# Side-chain substitutions in a nanobody against a HIT domain protein

A phenylalanine sits in a helix near the N-terminus of the target, a bacterial HIT domain-containing protein. The site around it combines helices, strands and loops, with both hydrophobic and charged side chains.

Target sequence: MSDHTNCVFCGIVRGDIPAIRVHEDAATLAFMDIRPASPGHTLVIPKIHAPDLLAISEADLCAVTIVAQRIARAVHQALAPDGIRIMQTNGAAAGQTVFHYHVHIIPMQDGQRVGTHGHEHAQPEQIKALAARIAAALKS

Starting nanobody sequence: QLQLVESGGGLVQAGGSMRLSCAASRNSEFFEMGWHRQAPGKQRELVAKIMGKYIDYADSVKGRFTISRDNTKNTVYLQMNSLKVEDTAVYYCAAKDPYSGEEYWGQGTQVTVSS

Structure prediction before any mutation:
């Protein structure tokens, strides 16, 4: 029983594992997916570990949802995508690979097929540039 | 894909020092980077790994080996001091995606410690 101590997202929250952050408050953290399904793919998580939607507290669920809306608005403003997909999965059968509740915010273009993640790490410099644009839009 | 190329191996006398380098073909900042080694007739074993602030060493090398990284050069280093004959092995650089668990390996570099 070491899932909490081995959780990559808990490691990101603690600062032990690097991530490109775009937003942080008392209850939540938002950061860029490094294997993005599309440019600007962002994740929003509670800081307190909960494996999925079934386990998360209502307070944290609400906090994450509000931040997800803020991120989606910032993505819309900064990147002008044709659409935005919001996705959350529960359990391996649904495609969940990290068992810390997280909401995907995926900018979409017309005709784009959608997976949960890309197959390769995107270039960190490109991710950092996108993160800076999203963060600026959050502050405006 | 991420490609890893080791360098810096060779022959060294016991008690000596050597630095290994591992160059990644692109930015490796978000990978867990590490060194493993395989002595003749033995299984490959972890030597050291680094991810963010987290660094871990095999007991057999603590205090003698130091892992470090330079993200601007996409390079990971292994500084090996106070080398012993039993450190003789092929040393492999490895990168692990902490999200998916996928692993990438270099070709290895020979380190031979003579008495």

All structures and changes in binding were predicted by computation, and none was confirmed by measurement. Each step was compared with the parent sequence, meaning the best design up to that point. Mutations always refer to the binder, and numbering is sequential along each chain rather than by an antibody scheme.

## Step 1: F30Y

F30Y was predicted to be affinity-enhancing and was carried forward. The starting nanobody could not be placed reliably on the target, whereas Tyr30, in CDR1, lay against target Pro18, Ala19, Ile20, Ile34 and Pro124. An aromatic ring suits this nonpolar patch, although the contacts did not explain what the hydroxyl added.

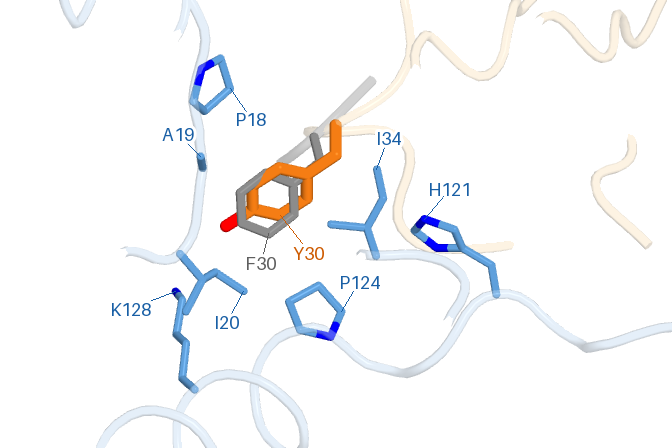
F30Y near target Pro18, Ile20, Ile34 and Pro124, with the old side chain gray, the new one orange and target residues blue. Here and below, any dashes link polar atoms that lie close in one sampled model; only those that persist from model to model count as bonds in the text.

## Step 2: P98V

P98V, compared with the parent sequence, was predicted to reduce affinity. Both residues touched target Val8, but a salt bridge elsewhere, from binder Arg26 to target Glu120, disappeared. Proline restricts the backbone and may have held CDR3 in a useful shape.

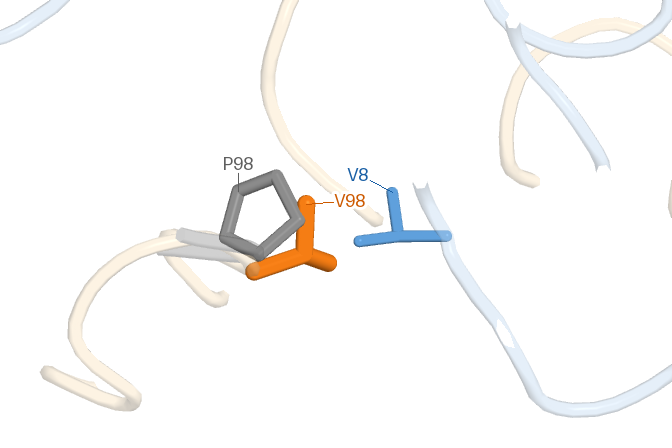
P98V beside target Val8.

## Step 3: Y99F

Next to the parent sequence, the Y99F variant was expected to bind far worse. Tyr99, in CDR3, had nestled among target Phe9, Ile12, Phe31, Asp33, Ile34 and Leu43, while its backbone hydrogen-bonded to target Thr97. Phenylalanine left no reliable binding arrangement. The hydroxyl therefore appeared to matter, even in this largely hydrophobic pocket, though no partner for it was identified.

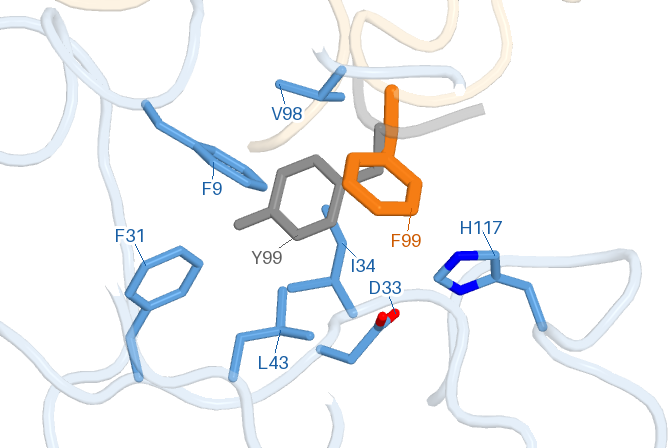
Y99F among target Phe9, Phe31, Asp33 and Leu43.

## Step 4: S100D

For S100D, predicted binding was steady, and the parent sequence stayed. Ser100, in CDR3, had only grazed target Arg35 and Thr97. Aspartate formed a salt bridge with that arginine, but the cost of drawing water away from the charges may have cancelled the benefit.

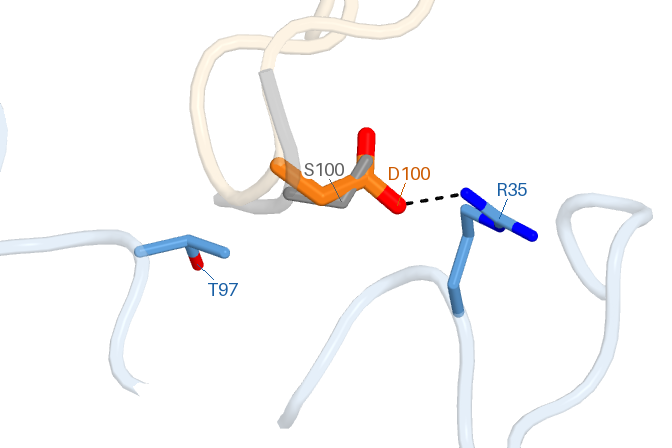
S100D beside target Arg35 and Thr97.

## Step 5: Y99W

Y99W was computed to be affinity-reducing. Tyrosine's packing around target Phe9 and Phe31 gave way to an uncertain placement of the nanobody. Tryptophan is also aromatic, but its larger, differently shaped ring system may have fitted the pocket poorly.

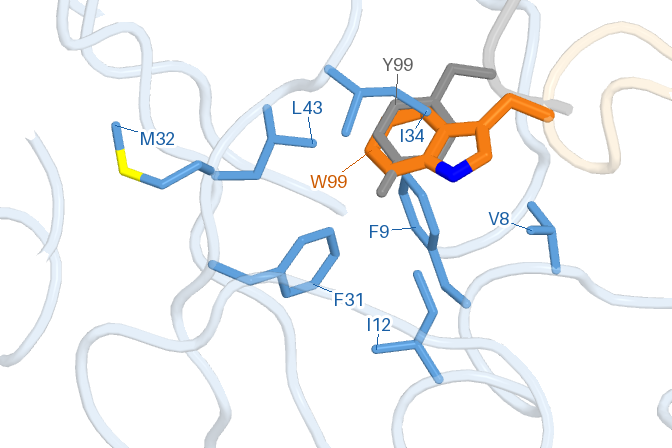
Y99W among target Phe9, Ile12, Phe31 and Ile34.

## Step 6: Y54N+Y99D

Y54N+Y99D was predicted to reduce affinity greatly from that of the parent sequence. Tyr54, in CDR2, had hydrogen-bonded to target Arg14 and Asp16 and rested against target Asp16 and Ile17. With both tyrosines replaced, no dependable complex emerged. A carboxylate would probably suit the Tyr99 pocket badly, but the two effects could not be separated.

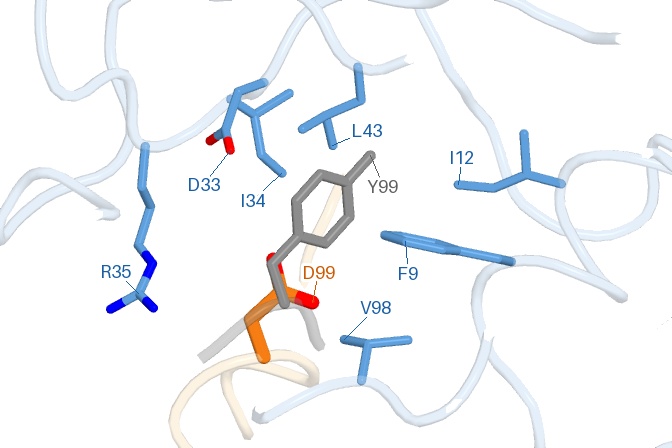
Y99D among target Phe9, Ile12, Asp33 and Ile34.

## Step 7: D97E

Next to the parent sequence, the D97E variant was modelled to bind about equally well, and it was not retained. Asp97, in CDR3, had formed a salt bridge with target Arg35. The longer glutamate instead leaned against target Ile34 and Arg35, apparently an even trade.

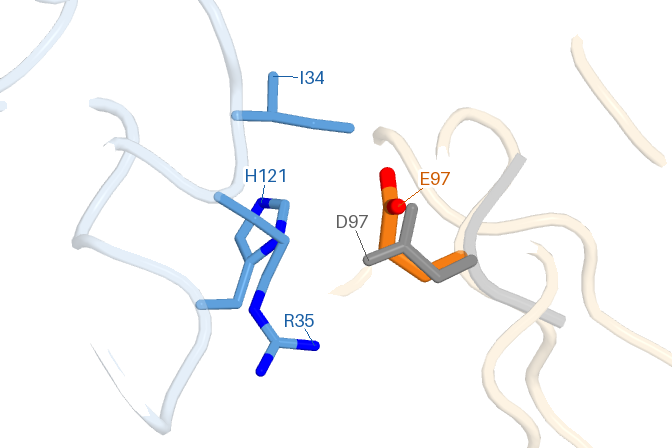
D97E near target Ile34, Arg35 and His121.

## Step 8: G52K

For G52K, predicted binding was much lower. Gly52, in CDR2, had lightly brushed target Asp16, Ile17 and Pro18, and the lysine variant had no well-defined position. A long side chain may have crowded this close approach between loops.

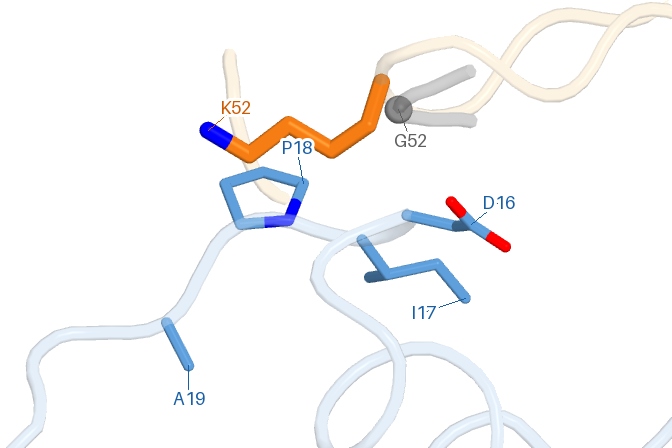
G52K laid onto the parent's pose, near target Asp16, Ile17 and Pro18.

## Step 9: Y99Q

Y99Q was predicted to be affinity-reducing. The variant's placement was uncertain, so its contacts could not be assigned. Glutamine can hydrogen-bond but lacks the broad ring that had met target Phe9, Phe31 and Leu43, suggesting that polarity alone was insufficient.

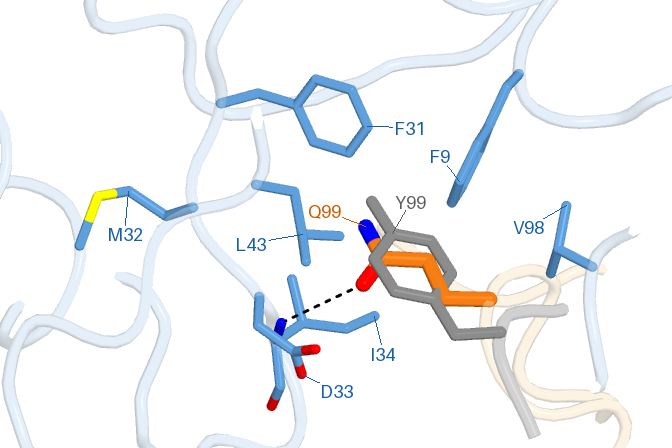
Y99Q among target Phe9, Phe31, Ile34 and Leu43.

## Step 10: G52T

G52T, compared with the parent sequence, was predicted to reduce affinity sharply. Even this modest side chain left no reliable fit where glycine had skirted target Asp16 through Pro18. As with lysine, either space was lacking or the turn may have needed backbone angles that favor glycine.

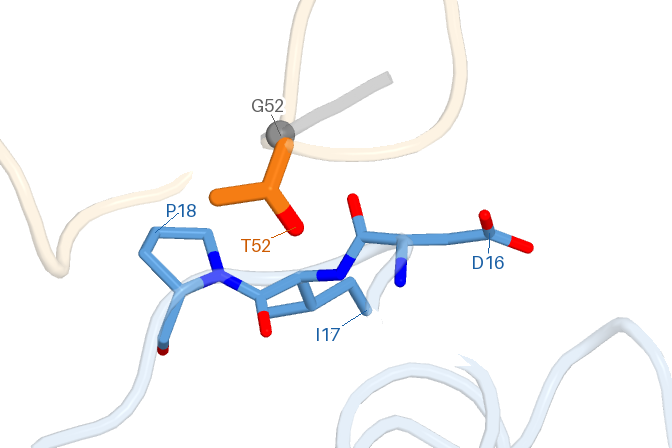
G52T laid onto the parent's pose, near target Asp16, Ile17 and Pro18.

## Step 11: K53H

Next to the parent sequence, the K53H variant was expected to bind far worse. Lys53, in CDR2, had engaged target Asp16 through packing, a salt bridge and a hydrogen bond between backbones. Histidine gave no settled complex, perhaps because it is shorter and mostly uncharged.

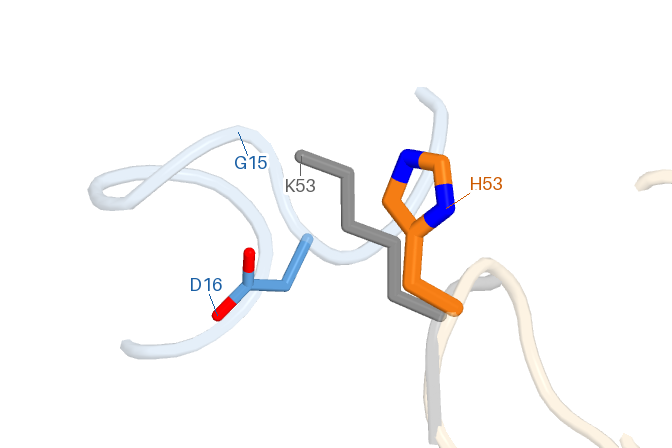
K53H laid onto the parent's pose, beside target Gly15 and Asp16.

## Step 12: P98Y+Y99K

For P98Y+Y99K, computed binding was lower. The pair removed the proline against target Val8 and the ring in the neighboring pocket, and the nanobody could no longer be positioned with confidence. A looser loop, a charge among hydrophobic residues, or both could have been responsible.

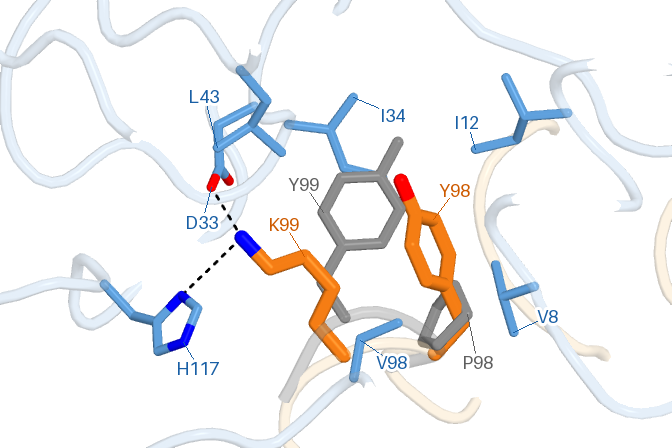
P98Y+Y99K near target Val8, Ile12, Asp33 and Ile34.

## Step 13: Y54M

Y54M was modelled as affinity-enhancing and entered the parent sequence. Methionine kept the packing against target Asp16 and Ile17 while giving up the hydrogen bonds to target Arg14 and Asp16. Those bonds were apparently dispensable, and a flexible nonpolar chain may have settled more comfortably on the isoleucine.

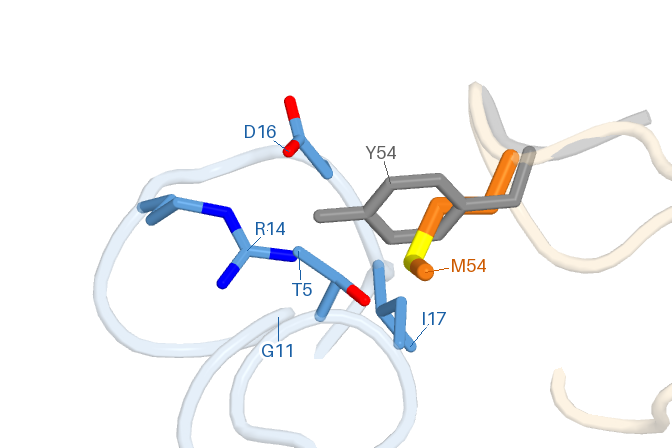
Y54M near target Arg14, Asp16 and Ile17.

## Step 14: M51L

M51L, compared with the parent sequence, was predicted to enhance affinity and was kept. Met51, in CDR2, had touched target Val8 and Ile17, whereas leucine reached only the latter. The contacts did not explain the gain, though leucine has less flexibility to lose on binding.

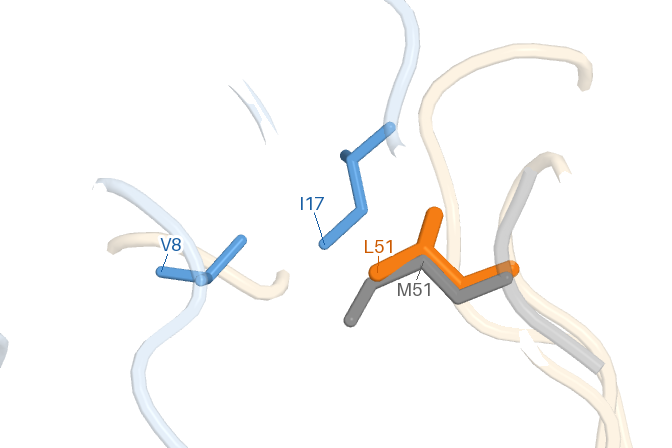
M51L beside target Val8 and Ile17.

## Step 15: Y99H

Next to the parent sequence, the Y99H variant was predicted to bind worse. Histidine kept the backbone hydrogen bond to target Thr97 and touched target Val8 and Phe9, but lost target Ile12, Phe31, Asp33, Ile34 and Leu43. The smaller ring probably left the pocket underfilled.

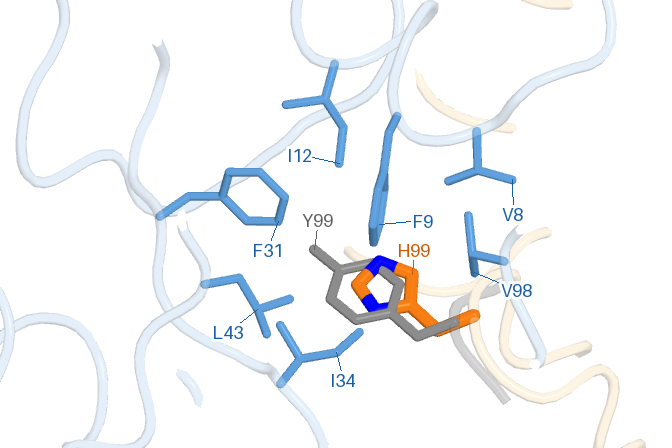
Y99H among target Val8, Phe9, Ile12 and Phe31.

## Step 16: P98L

For P98L, expected binding was much lower. Leucine still met target Val8, but the adjacent binder Tyr99 lost contact with target Ile12. As with valine, the disturbance appeared elsewhere, consistent with proline helping to shape the loop.

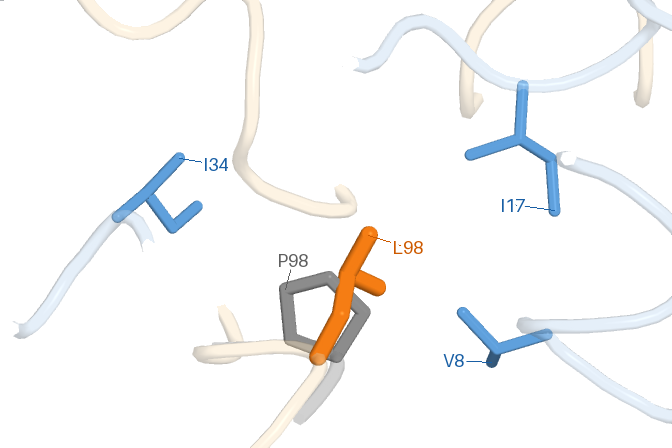
P98L near target Val8, Ile17 and Ile34.

## Step 17: Y30F+S100R

Y30F+S100R was computed to be affinity-enhancing, and both mutations were carried forward. The restored Phe30 covered the same target residues as tyrosine. Where serine had made only glancing contact, Arg100 formed a salt bridge with target Asp33, lay against target Arg35 and His117, and hydrogen-bonded to the backbone of target Thr116.

Elsewhere, binder Glu29 gained a salt bridge with target Lys128, and binder Tyr99 reached target Val8. Arginine's length and charge offered a plausible explanation, but neither mutation was tested alone in this parent sequence.

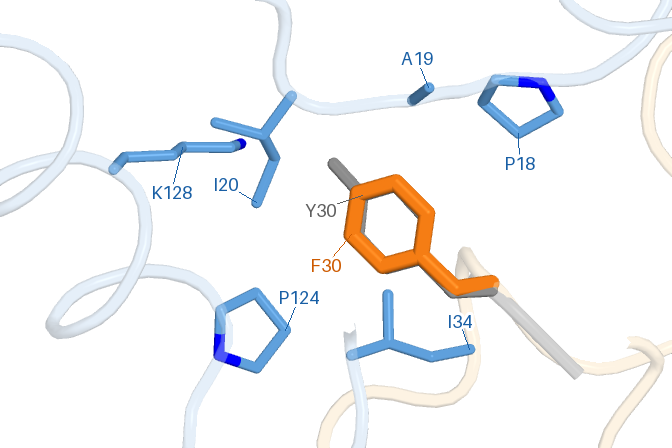
Y30F near target Pro18, Ile20, Ile34 and Pro124.

## Step 18: M54H

M54H, compared with the parent sequence, was predicted to preserve affinity, and methionine stayed. Histidine kept the packing against target Asp16 and Ile17 and added a hydrogen bond to the aspartate. Hydrogen bonding again seemed to earn little here, possibly because water competed for the same partners.

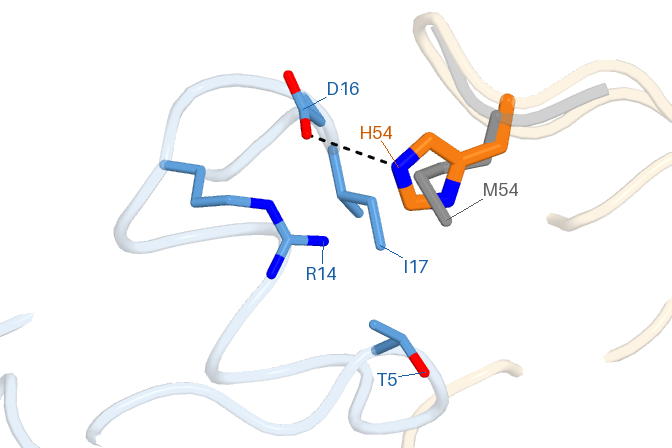
M54H near target Arg14, Asp16 and Ile17.

## The M51L+Y54M+S100R design

The best design came from step 17 and was predicted to bind far better than the start, with a confidently modelled interface. Because position 30 had returned to phenylalanine, its net mutations were M51L+Y54M+S100R.

Final sequence: QLQLVESGGGLVQAGGSMRLSCAASRNSEFFEMGWHRQAPGKQRELVAKILGKMIDYADSVKGRFTISRDNTKNTVYLQMNSLKVEDTAVYYCAAKDPYRGEEYWGQGTQVTVSS

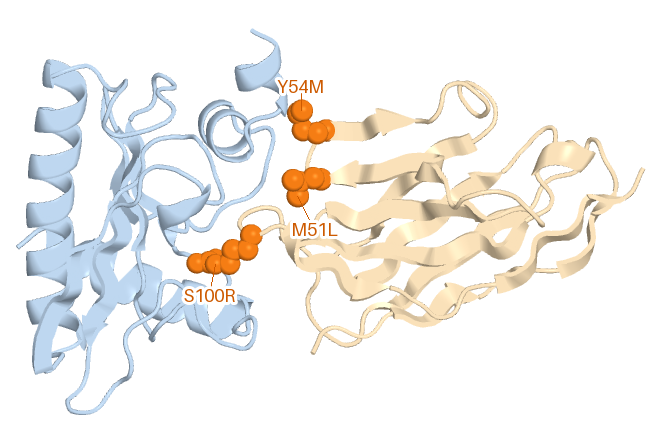
The final complex, with the target pale blue, the binder pale orange and side chains that differ from the start as orange spheres.

## What the predictions favored

In CDR3, the predictions favored Tyr99 in the pocket lined by target Phe9, Ile12, Phe31, Ile34 and Leu43, with a rigid Pro98 beside it. Every replacement tried at either position fared worse, including other aromatics at 99. The best design also had a long, positive Arg100 reaching target Asp33, while binder position 97 accepted either acidic residue.

In CDR2, they favored leucine at 51 against target Ile17, glycine at 52, and lysine at 53 against target Asp16, although the lysine's salt bridge was absent from the final model. Methionine and histidine served about equally at 54. In CDR1, either phenylalanine or tyrosine at 30 covered the patch around target Pro18 and Ile20, with tyrosine preferred in the starting background.

The predictions argued against adding a side chain at binder position 52, replacing Lys53 with histidine, or disturbing Pro98 and Tyr99. They also cautioned against choosing a mutation merely for an extra salt bridge or hydrogen bond, since neither S100D nor M54H improved modelled binding.